The target is a bacterial D-ribose pyranase.

Target sequence: MKKSILLNSNISHQISCMRHKDQIVIGDAGLPVPQGVSEIDLAITRGVPDFFTVLKTVLSELCIEKIILAEELKTAGPESIKIHDGILSLVKLMEAESGIKVETEYVTHEVFKSRTAESKAVIRTGEFTPYSNIILVSGVVF

Starting minibinder sequence: QKLPTLKELLEWLAYLQDIFAETGEELAADPGNDQAEKNLQQQGHQIAQTKEEVEQAIRRIRNGEHHQ

Folding the sequences together gives this model.
């Protein structure tokens, strides 16, 4: 039985295949998946699973050097701002534990969607807060 | 587990309609794009469901119910 908090086999497999600069996306329930990109669909119903549960679980196993967020996440309303601030808090905790600094890039949602075409997979959550999407860029542990 | 507010539902609906329109343009430009077709179907279902939740939220307000 796996000892880590990441139990999902499809996510575990994808992370084990990722190398430096490879990208994976965690998206809300509405985010489109580009042609040629794999989808890992976790969504059951509204809010299940939520964005943070999935993000925290992925960050427990994936070393990252950069995140990409839509600028709209900062301004779309109180619930979107809470997600934005929570992302930065999780990244700060991860930086403290690993000693690796993580770059944050903001782009428009239109640019964000075009950038997801470069990802290895899109993990779909049940999150209903608009713009609750993140591109994770893999770093190295050495 | 709070019921969504009317404002939250309308914001989600607007977001879904925006990405639905963009996915529709993608499919029109490439009719063989199976992923865009799947995205469009999924977003269409979510739009219909969200519209029904909007109607329920409106009924709650008109009946004097107060929800966040």
């Amino acid at each position: 039985m796996k000892k880590s908090i990441l139990l999902n086999s499809n996510i575990s497999h994808q992370i084990s295949c990722m190398r430096h600069k490879d990208q994976i996306v965690i998206g809300d329930a509405g985010l489109p998946v580009p042609q040629g990109v794999s989808e890992i669909d976790l969504a059951i119903t509204r809010g299940v699973p939520d964005f943070f549960t999935v993000l925290k679980t992925v960050l427990s196993e994936l070393c990252i050097e950069k995140i990409i967020l839509a600028e709209e996440l900062k301004t779309a309303g109180p619930e979107s701002i809470k997600i934005h601030d929570g992302i930065l808090s999780l990244v700060k905790l991860m930086e403290a534990e690993s000693g690796i600094k993580v770059e944050t890039e903001y782009v428009t949602h239109e640019v964000f969607k075009s950038r997801t075409a470069e990802s290895k997979a899109v993990i779909r959550t049940g999150e209903f807060t608009p713009y609750s999407n993140i591109i994770l860029v893999s770093g190295v542990v050495f | 587990q709070k019921l969504p507010t009317l404002k939250e539902l309308l914001e989600w609906l607007a977001y879904l309609q925006d990405i639905f329109a963009e996915t529709g343009e993608e499919l029109a430009a490439d009719p063989g794009n199976d992923q865009a077709e799947k995205n469009l179907q999924q977003q269409g279902h979510q739009i219909a469901q969200t519209k029904e939740e909007v109607e329920q939220a409106i009924r709650r307000i008109r009946n004097g119910e107060h929800h966040q």

All structures here are predicted, and every change in binding comes from a computational assessment of them, not from measurement.

## Round 1: Y15I

What happens when isoleucine replaces Tyr15 in the binder's first helix?

Result: Predicted affinity is far lower, and the starting design remains the running best. Tyr15 hydrogen-bonds to target Asp28 and rests against Asp28, Pro130 and Tyr131. Isoleucine has neither the ring nor the hydroxyl, which may explain why the variant cannot be placed reliably.

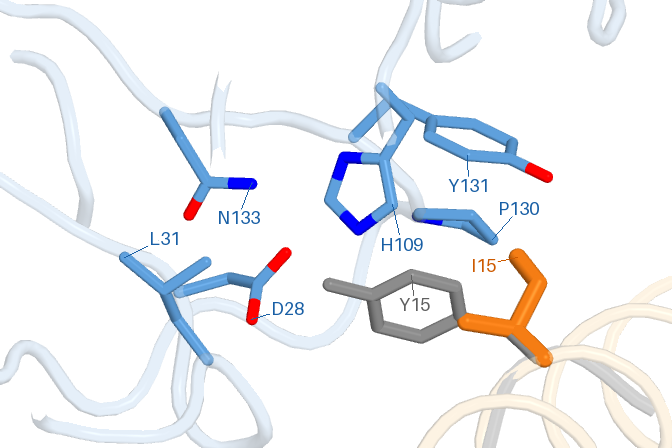
Y15I laid onto the earlier pose near target Asp28, Pro130 and Tyr131, with the old side chain gray, the new one orange and target residues blue. In every panel, a dashed line is a polar contact in that particular model; the text follows the consensus of the predictions, so the two can differ.

## Round 2: E22L+N39M

How does the binder fare with one hydrophobic substitution in each helix?

Result: The pair lowers predicted affinity and is dropped. Binder Glu22 forms a salt bridge with target Lys113, while binder Asn39 touches target Pro32 and hydrogen-bonds to the Val33 backbone. Losing these polar groups plausibly hurts, but the variant's binding mode is uncertain and neither mutation can be blamed alone.

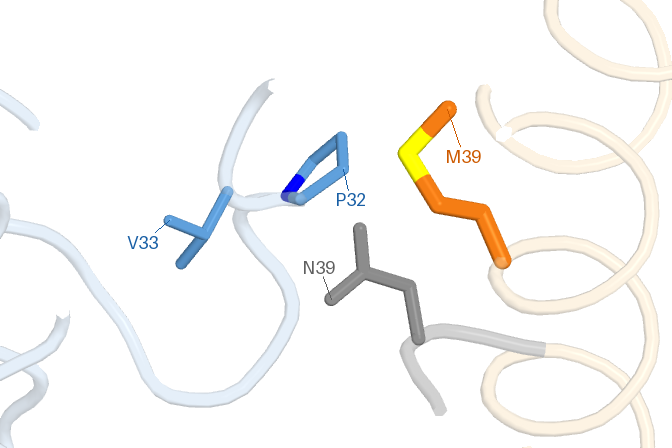
N39M beside target Pro32 and Val33.

## Round 3: I19E

What does a negative charge do at position 19 of helix 1?

Result: Predicted affinity is higher, so I19E joins the running best. Ile19 simply lay against target Gly30, whereas glutamate hydrogen-bonds to His109 and pairs with Lys113, suggesting that this patch suits a polar partner. Binder Tyr15 also gains hydrogen bonds to target Asn133 and the Tyr131 backbone, while binder Asn33 loses its packing against target Gln35.

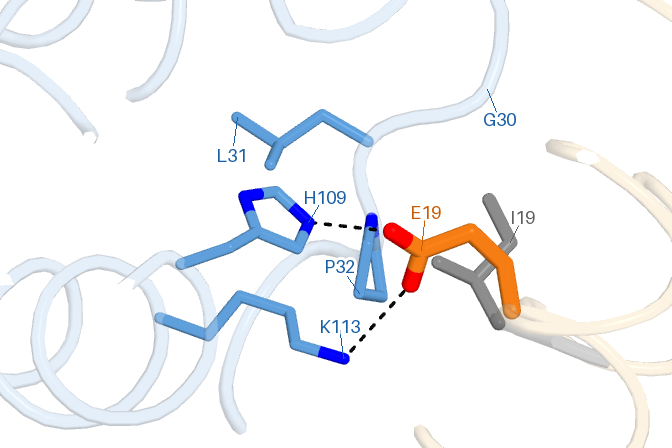
I19E with target Gly30, His109 and Lys113.

## Round 4: Q43F

How does an aromatic ring compare with Gln43 in the binder's second helix?

Result: It gives lower predicted affinity, and glutamine stays. Phenylalanine presses against target Gly30 and Pro32, which glutamine only grazes, and binder Tyr15 gains contact with target His109. However, binder Gln42 loses its hydrogen bond and packing with target Arg124, so the ring may disturb more than it adds.

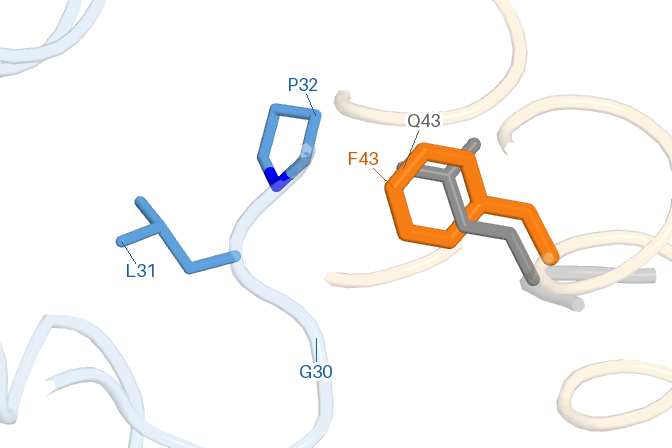
Q43F next to target Gly30, Leu31 and Pro32.

## Round 5: E11A+E19R

What if two glutamates in helix 1 become alanine and arginine?

Result: Predicted affinity rises, and both mutations carry forward. Binder position 11 only brushes target Pro130, before and after. Arg19 gives up the salt bridge to target Lys113 but keeps a hydrogen bond to His109 and packs against it.

Nearby, binder Glu22 gains a hydrogen bond to target His109 and escapes the like charge of Glu110, and binder Glu26 pairs with target Lys113. Binder Tyr15 loses its backbone hydrogen bond. This round cannot divide the credit between the mutations.

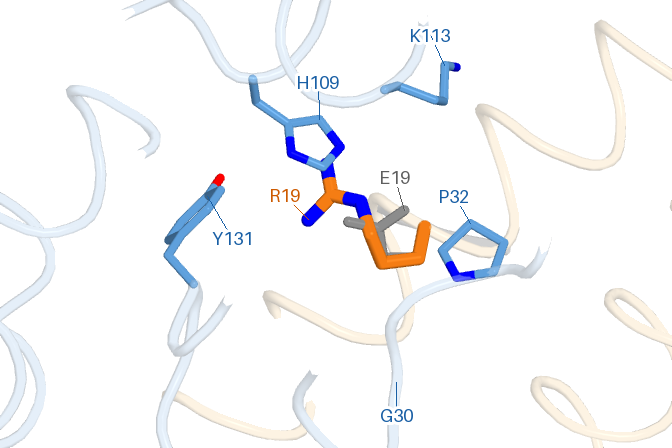
E19R near target His109 and Lys113.

## Round 6: Q42R

What follows from a positive charge at position 42 of helix 2?

Result: Higher predicted affinity makes this the running best. Gln42 lay against target Arg124; arginine keeps that contact and adds salt bridges to Glu39 and Asp41 on a target strand. The two acids apparently outweigh any repulsion from Arg124.

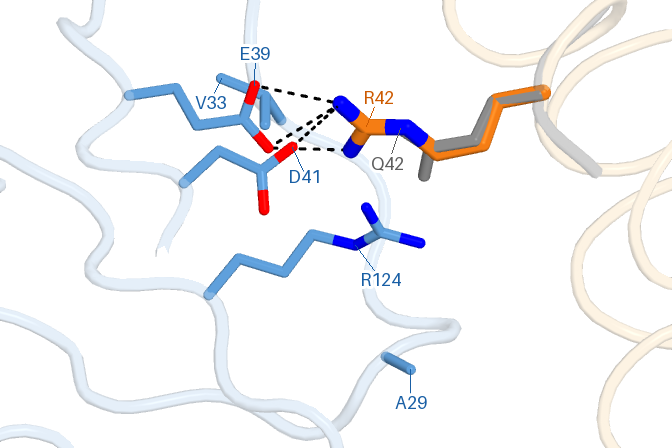
Q42R with target Glu39, Asp41 and Arg124.

## Round 7: R19E

What if binder position 19 returns to glutamate while Ala11 stays?

Result: Predicted affinity is lower, so Arg19 is retained. Glu19 recovers its salt bridge to target Lys113, but binder Glu26 loses its own. Binder Glu22 also loses its hydrogen bond to target His109 and again approaches Glu110. Arginine's advantage may therefore lie in how the neighboring acids settle.

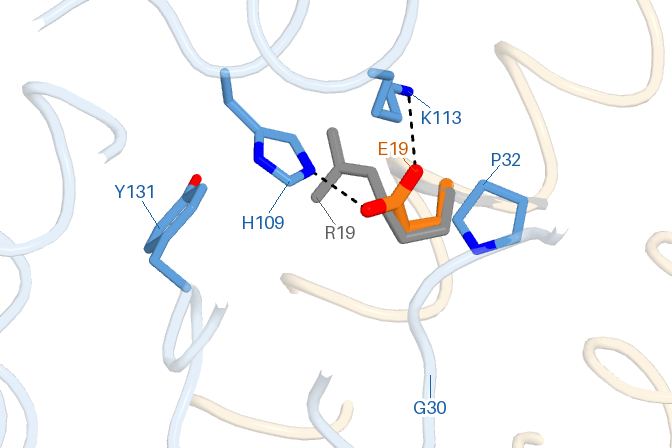
R19E beside target His109 and Lys113.

## Round 8: N33Q

Does it matter if Asn33, in the loop between the binder's helices, grows by one carbon?

Result: Predicted affinity falls sharply, and the mutation is discarded. Asn33 makes only glancing contact with target Gln35, and the variant has no dependable bound structure. The contacts do not explain so large a loss.

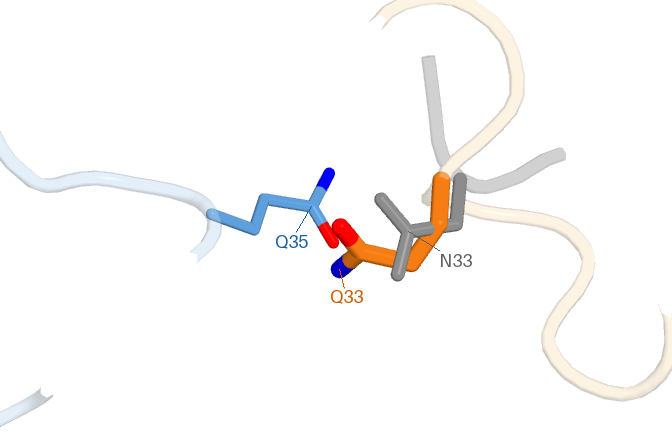
N33Q laid onto the earlier pose, near target Gln35.

## Round 9: E22D

How does a shorter acid behave at position 22 of helix 1?

Result: Predicted affinity is about the same, and the running best keeps Glu22. Aspartate loses the hydrogen bond to target His109 and the salt bridge to Lys113, which it scarcely reaches. Binder Arg19 and Glu26 engage those same residues and may cushion the loss.

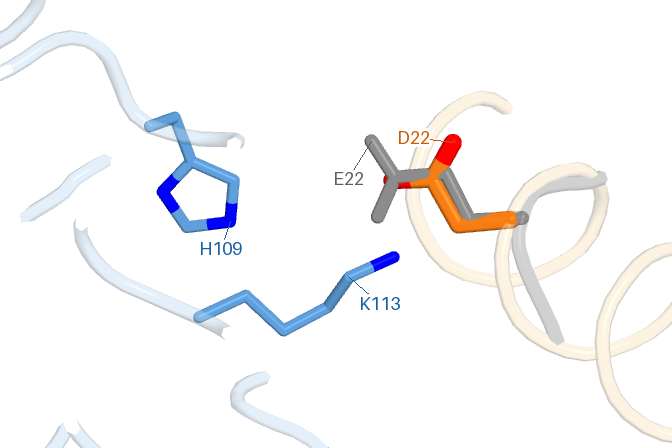
E22D with target His109 and Lys113.

## Round 10: Y15S

What happens when binder Tyr15 becomes serine, a much smaller hydroxyl-bearing residue?

Result: The variant has far lower predicted affinity and is set aside. Tyr15 hydrogen-bonds to target Asp28 and Asn133 while nestling against Pro130 and Tyr131. Serine is probably too short to do the same, and no trustworthy bound arrangement emerges.

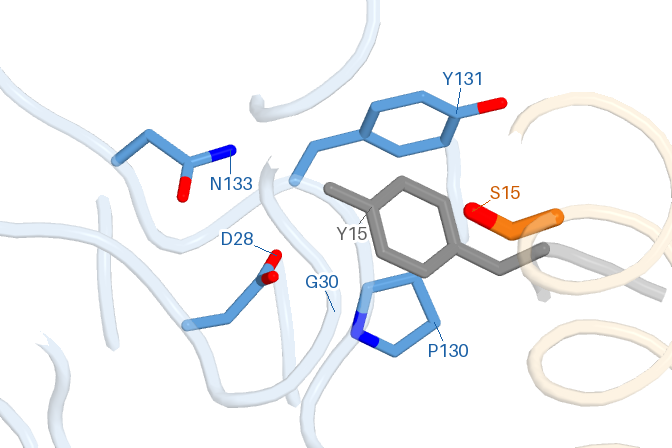
Y15S among target Asp28, Pro130, Tyr131 and Asn133.

## Round 11: A11M+W12N

What comes of enlarging position 11 and shrinking position 12 in helix 1?

Result: Predicted affinity is much lower, and neither mutation is kept. Trp12 spans two target loops, covering Asp28 to Gly30 and Phe128 to Pro130; asparagine retains only Phe128. Met11 merely skims target Ala76, Gly77 and Pro130. The binder shifts, breaking the links from its Tyr15 to target Asn133 and from its Glu26 to Lys113. Loss of the broad indole ring is a likely cause, though it is not tested alone.

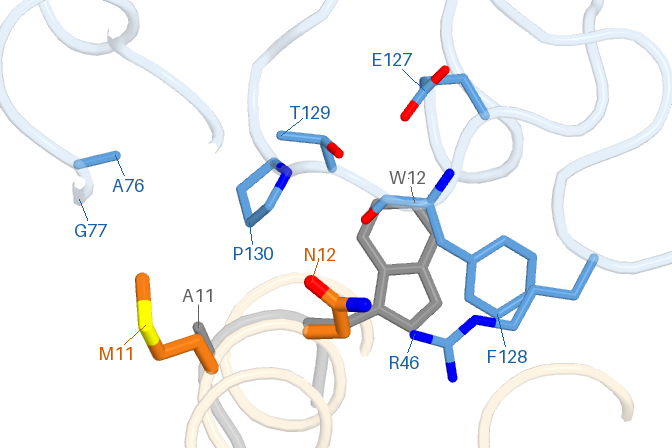
A11M+W12N near target Ala76, Gly77, Phe128 and Pro130.

## Round 12: Q43L

How does leucine compare with Gln43 in helix 2?

Result: Predicted affinity is higher, and Leu43 enters the running best. It settles against target Gly30, which glutamine hardly met, while binder Arg19 gains contact with target Pro32. Glycine leaves its backbone exposed, and leucine may cover it without the disruption seen with the bulkier phenylalanine.

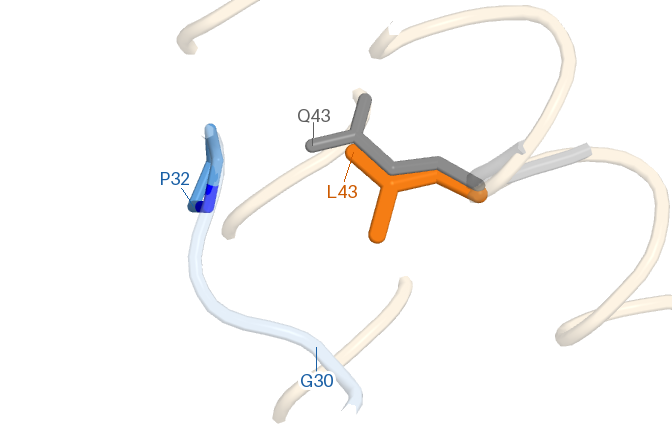
Q43L beside target Gly30 and Pro32.

## Round 13: T23W

What does a large ring do at position 23 of helix 1?

Result: Predicted affinity hardly moves, so Thr23 stays. Threonine just grazes target Pro32, while tryptophan lies against Pro32, Pro34 and Lys113. Binder Leu43 loses its packing with target Gly30, however, which may cancel the gain.

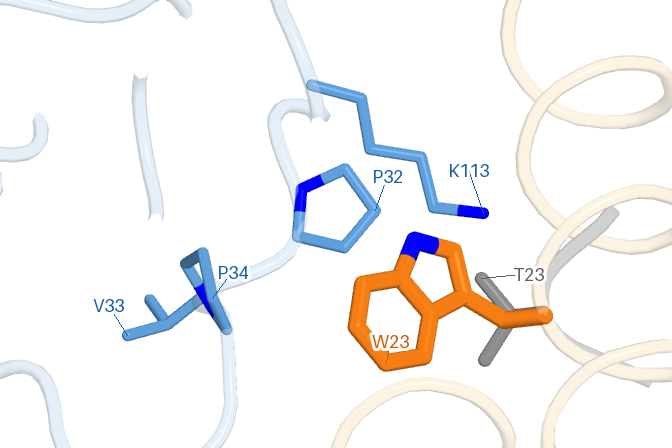
T23W with target Pro32, Pro34 and Lys113.

## Round 14: K2H

Does histidine in place of Lys2, in the binder's N-terminal loop, change anything?

Result: Predicted affinity is essentially unchanged, and Lys2 remains. Neither side chain makes a lasting contact with the target, which fits the neutral outcome.

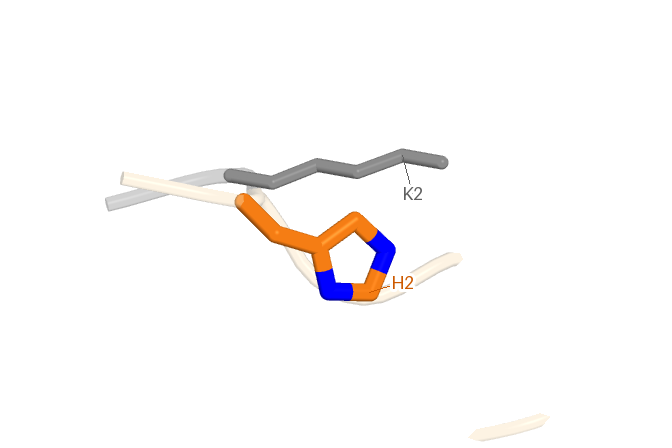
K2H, with no target residue close enough to draw.

## Round 15: Y15N

How does the binder respond to an amide at position 15?

Result: Predicted affinity drops, and tyrosine is kept. Asparagine holds on to target Pro130 alone, losing the hydrogen bonds to Asp28 and Asn133. Binder Arg19 leaves target His109 to pair with Asp28 and hydrogen-bond to the Gly30 backbone. That may soften the loss relative to isoleucine and serine, although those were tried in earlier designs.

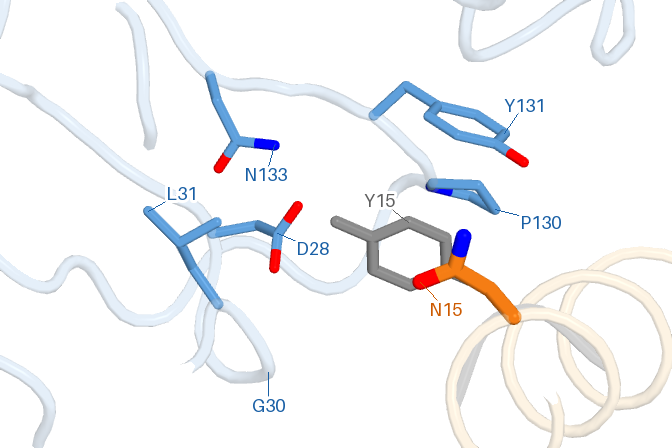
Y15N near target Asp28, Gly30, Pro130 and Asn133.

## Round 16: L9I

What if Leu9 in helix 1 becomes its isomer, isoleucine?

Result: The two have similar predicted affinity, and Leu9 stays. Each only brushes target Arg46, so the branching probably matters little to the interface.

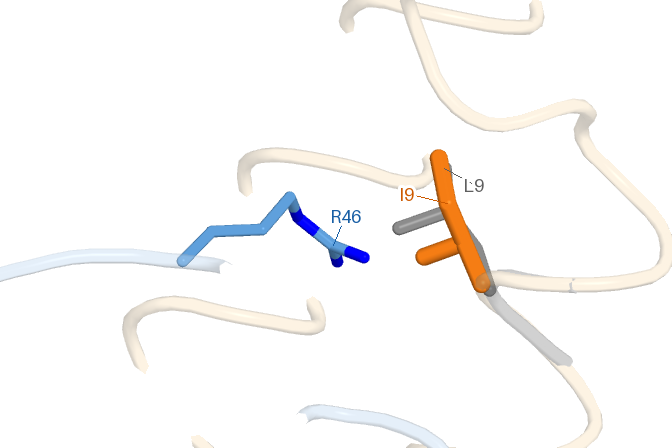
L9I beside target Arg46.

## Round 17: R19E+E22D

How do these two helix 1 mutations behave together?

Result: Predicted affinity is about level with the running best, which stands. Glu19 keeps the contacts with target Pro32 and His109, and both new acids pair with Lys113. Binder position 22 loses its hydrogen bond to His109, and binder Glu26 its salt bridge. The shorter Asp22 may accommodate Glu19 better than Glu22 did in round 7, but Leu43 has also arrived since then.

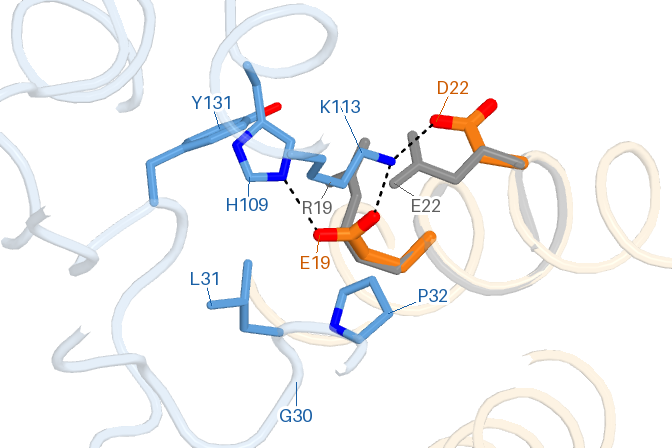
R19E+E22D with target Pro32, His109 and Lys113.

## Round 18: E26N

What is the effect of a neutral amide at position 26 of helix 1?

Result: There is little change in predicted affinity, and Glu26 is retained. Asparagine gives up the salt bridge and barely reaches target Lys113. Binder Glu22 also pairs with that lysine, perhaps making a second partner dispensable.

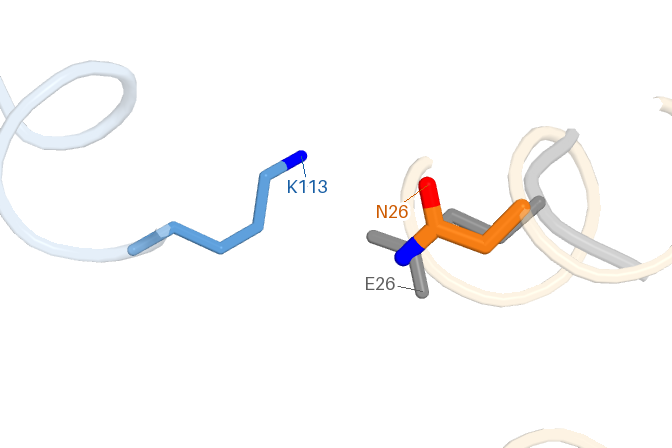
E26N next to target Lys113.

## What the predictions favor

The overall best design comes from round 12 and carries E11A+I19R+Q42R+Q43L. Its predicted affinity is far higher than the start's, and its interface is modelled with confidence.

Final sequence: QKLPTLKELLAWLAYLQDRFAETGEELAADPGNDQAEKNLQRLGHQIAQTKEEVEQAIRRIRNGEHHQ

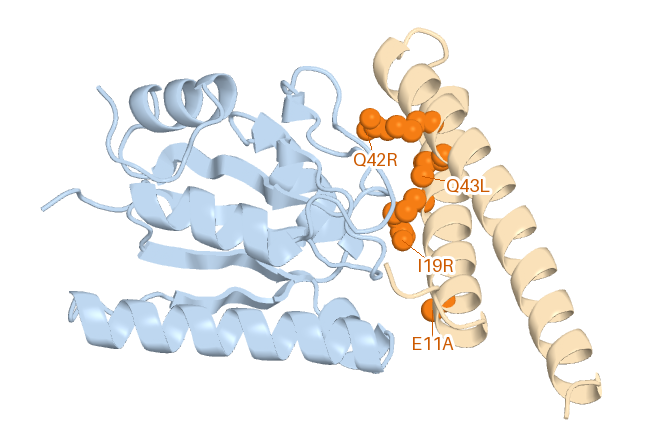
The final complex, with the target pale blue, the binder pale orange and side chains that differ from the start as orange spheres.

The predictions favor an aromatic core on the binder's first helix. Trp12 and Tyr15 cover the target loops around Asp28 and Pro130, and Tyr15 adds hydrogen bonds to Asp28 and Asn133. Every Tyr15 replacement tried lowers predicted affinity; the evidence for Trp12 comes from a double mutation.

Beside this core, target His109 and Lys113 suit polar partners. Binder position 19 does best with arginine, although glutamate paired with Asp22 is comparable. The salt bridge from either binder Glu22 or Glu26 can go with little predicted cost.

On helix 2, the preference is for arginine at 42, facing target Glu39 and Asp41, and a medium-sized hydrophobic residue, leucine, at 43 over target Gly30. Binder Asn39 and Gln46 hydrogen-bond to the target backbone, and binder Glu53 pairs with target Arg46, though none is tested alone.

The predictions argue against shrinking the aromatic core, placing phenylalanine at 43, making positions 22 and 39 hydrophobic together, or changing loop Asn33 to glutamine. Added contact, as with tryptophan at 23, does not by itself raise predicted affinity.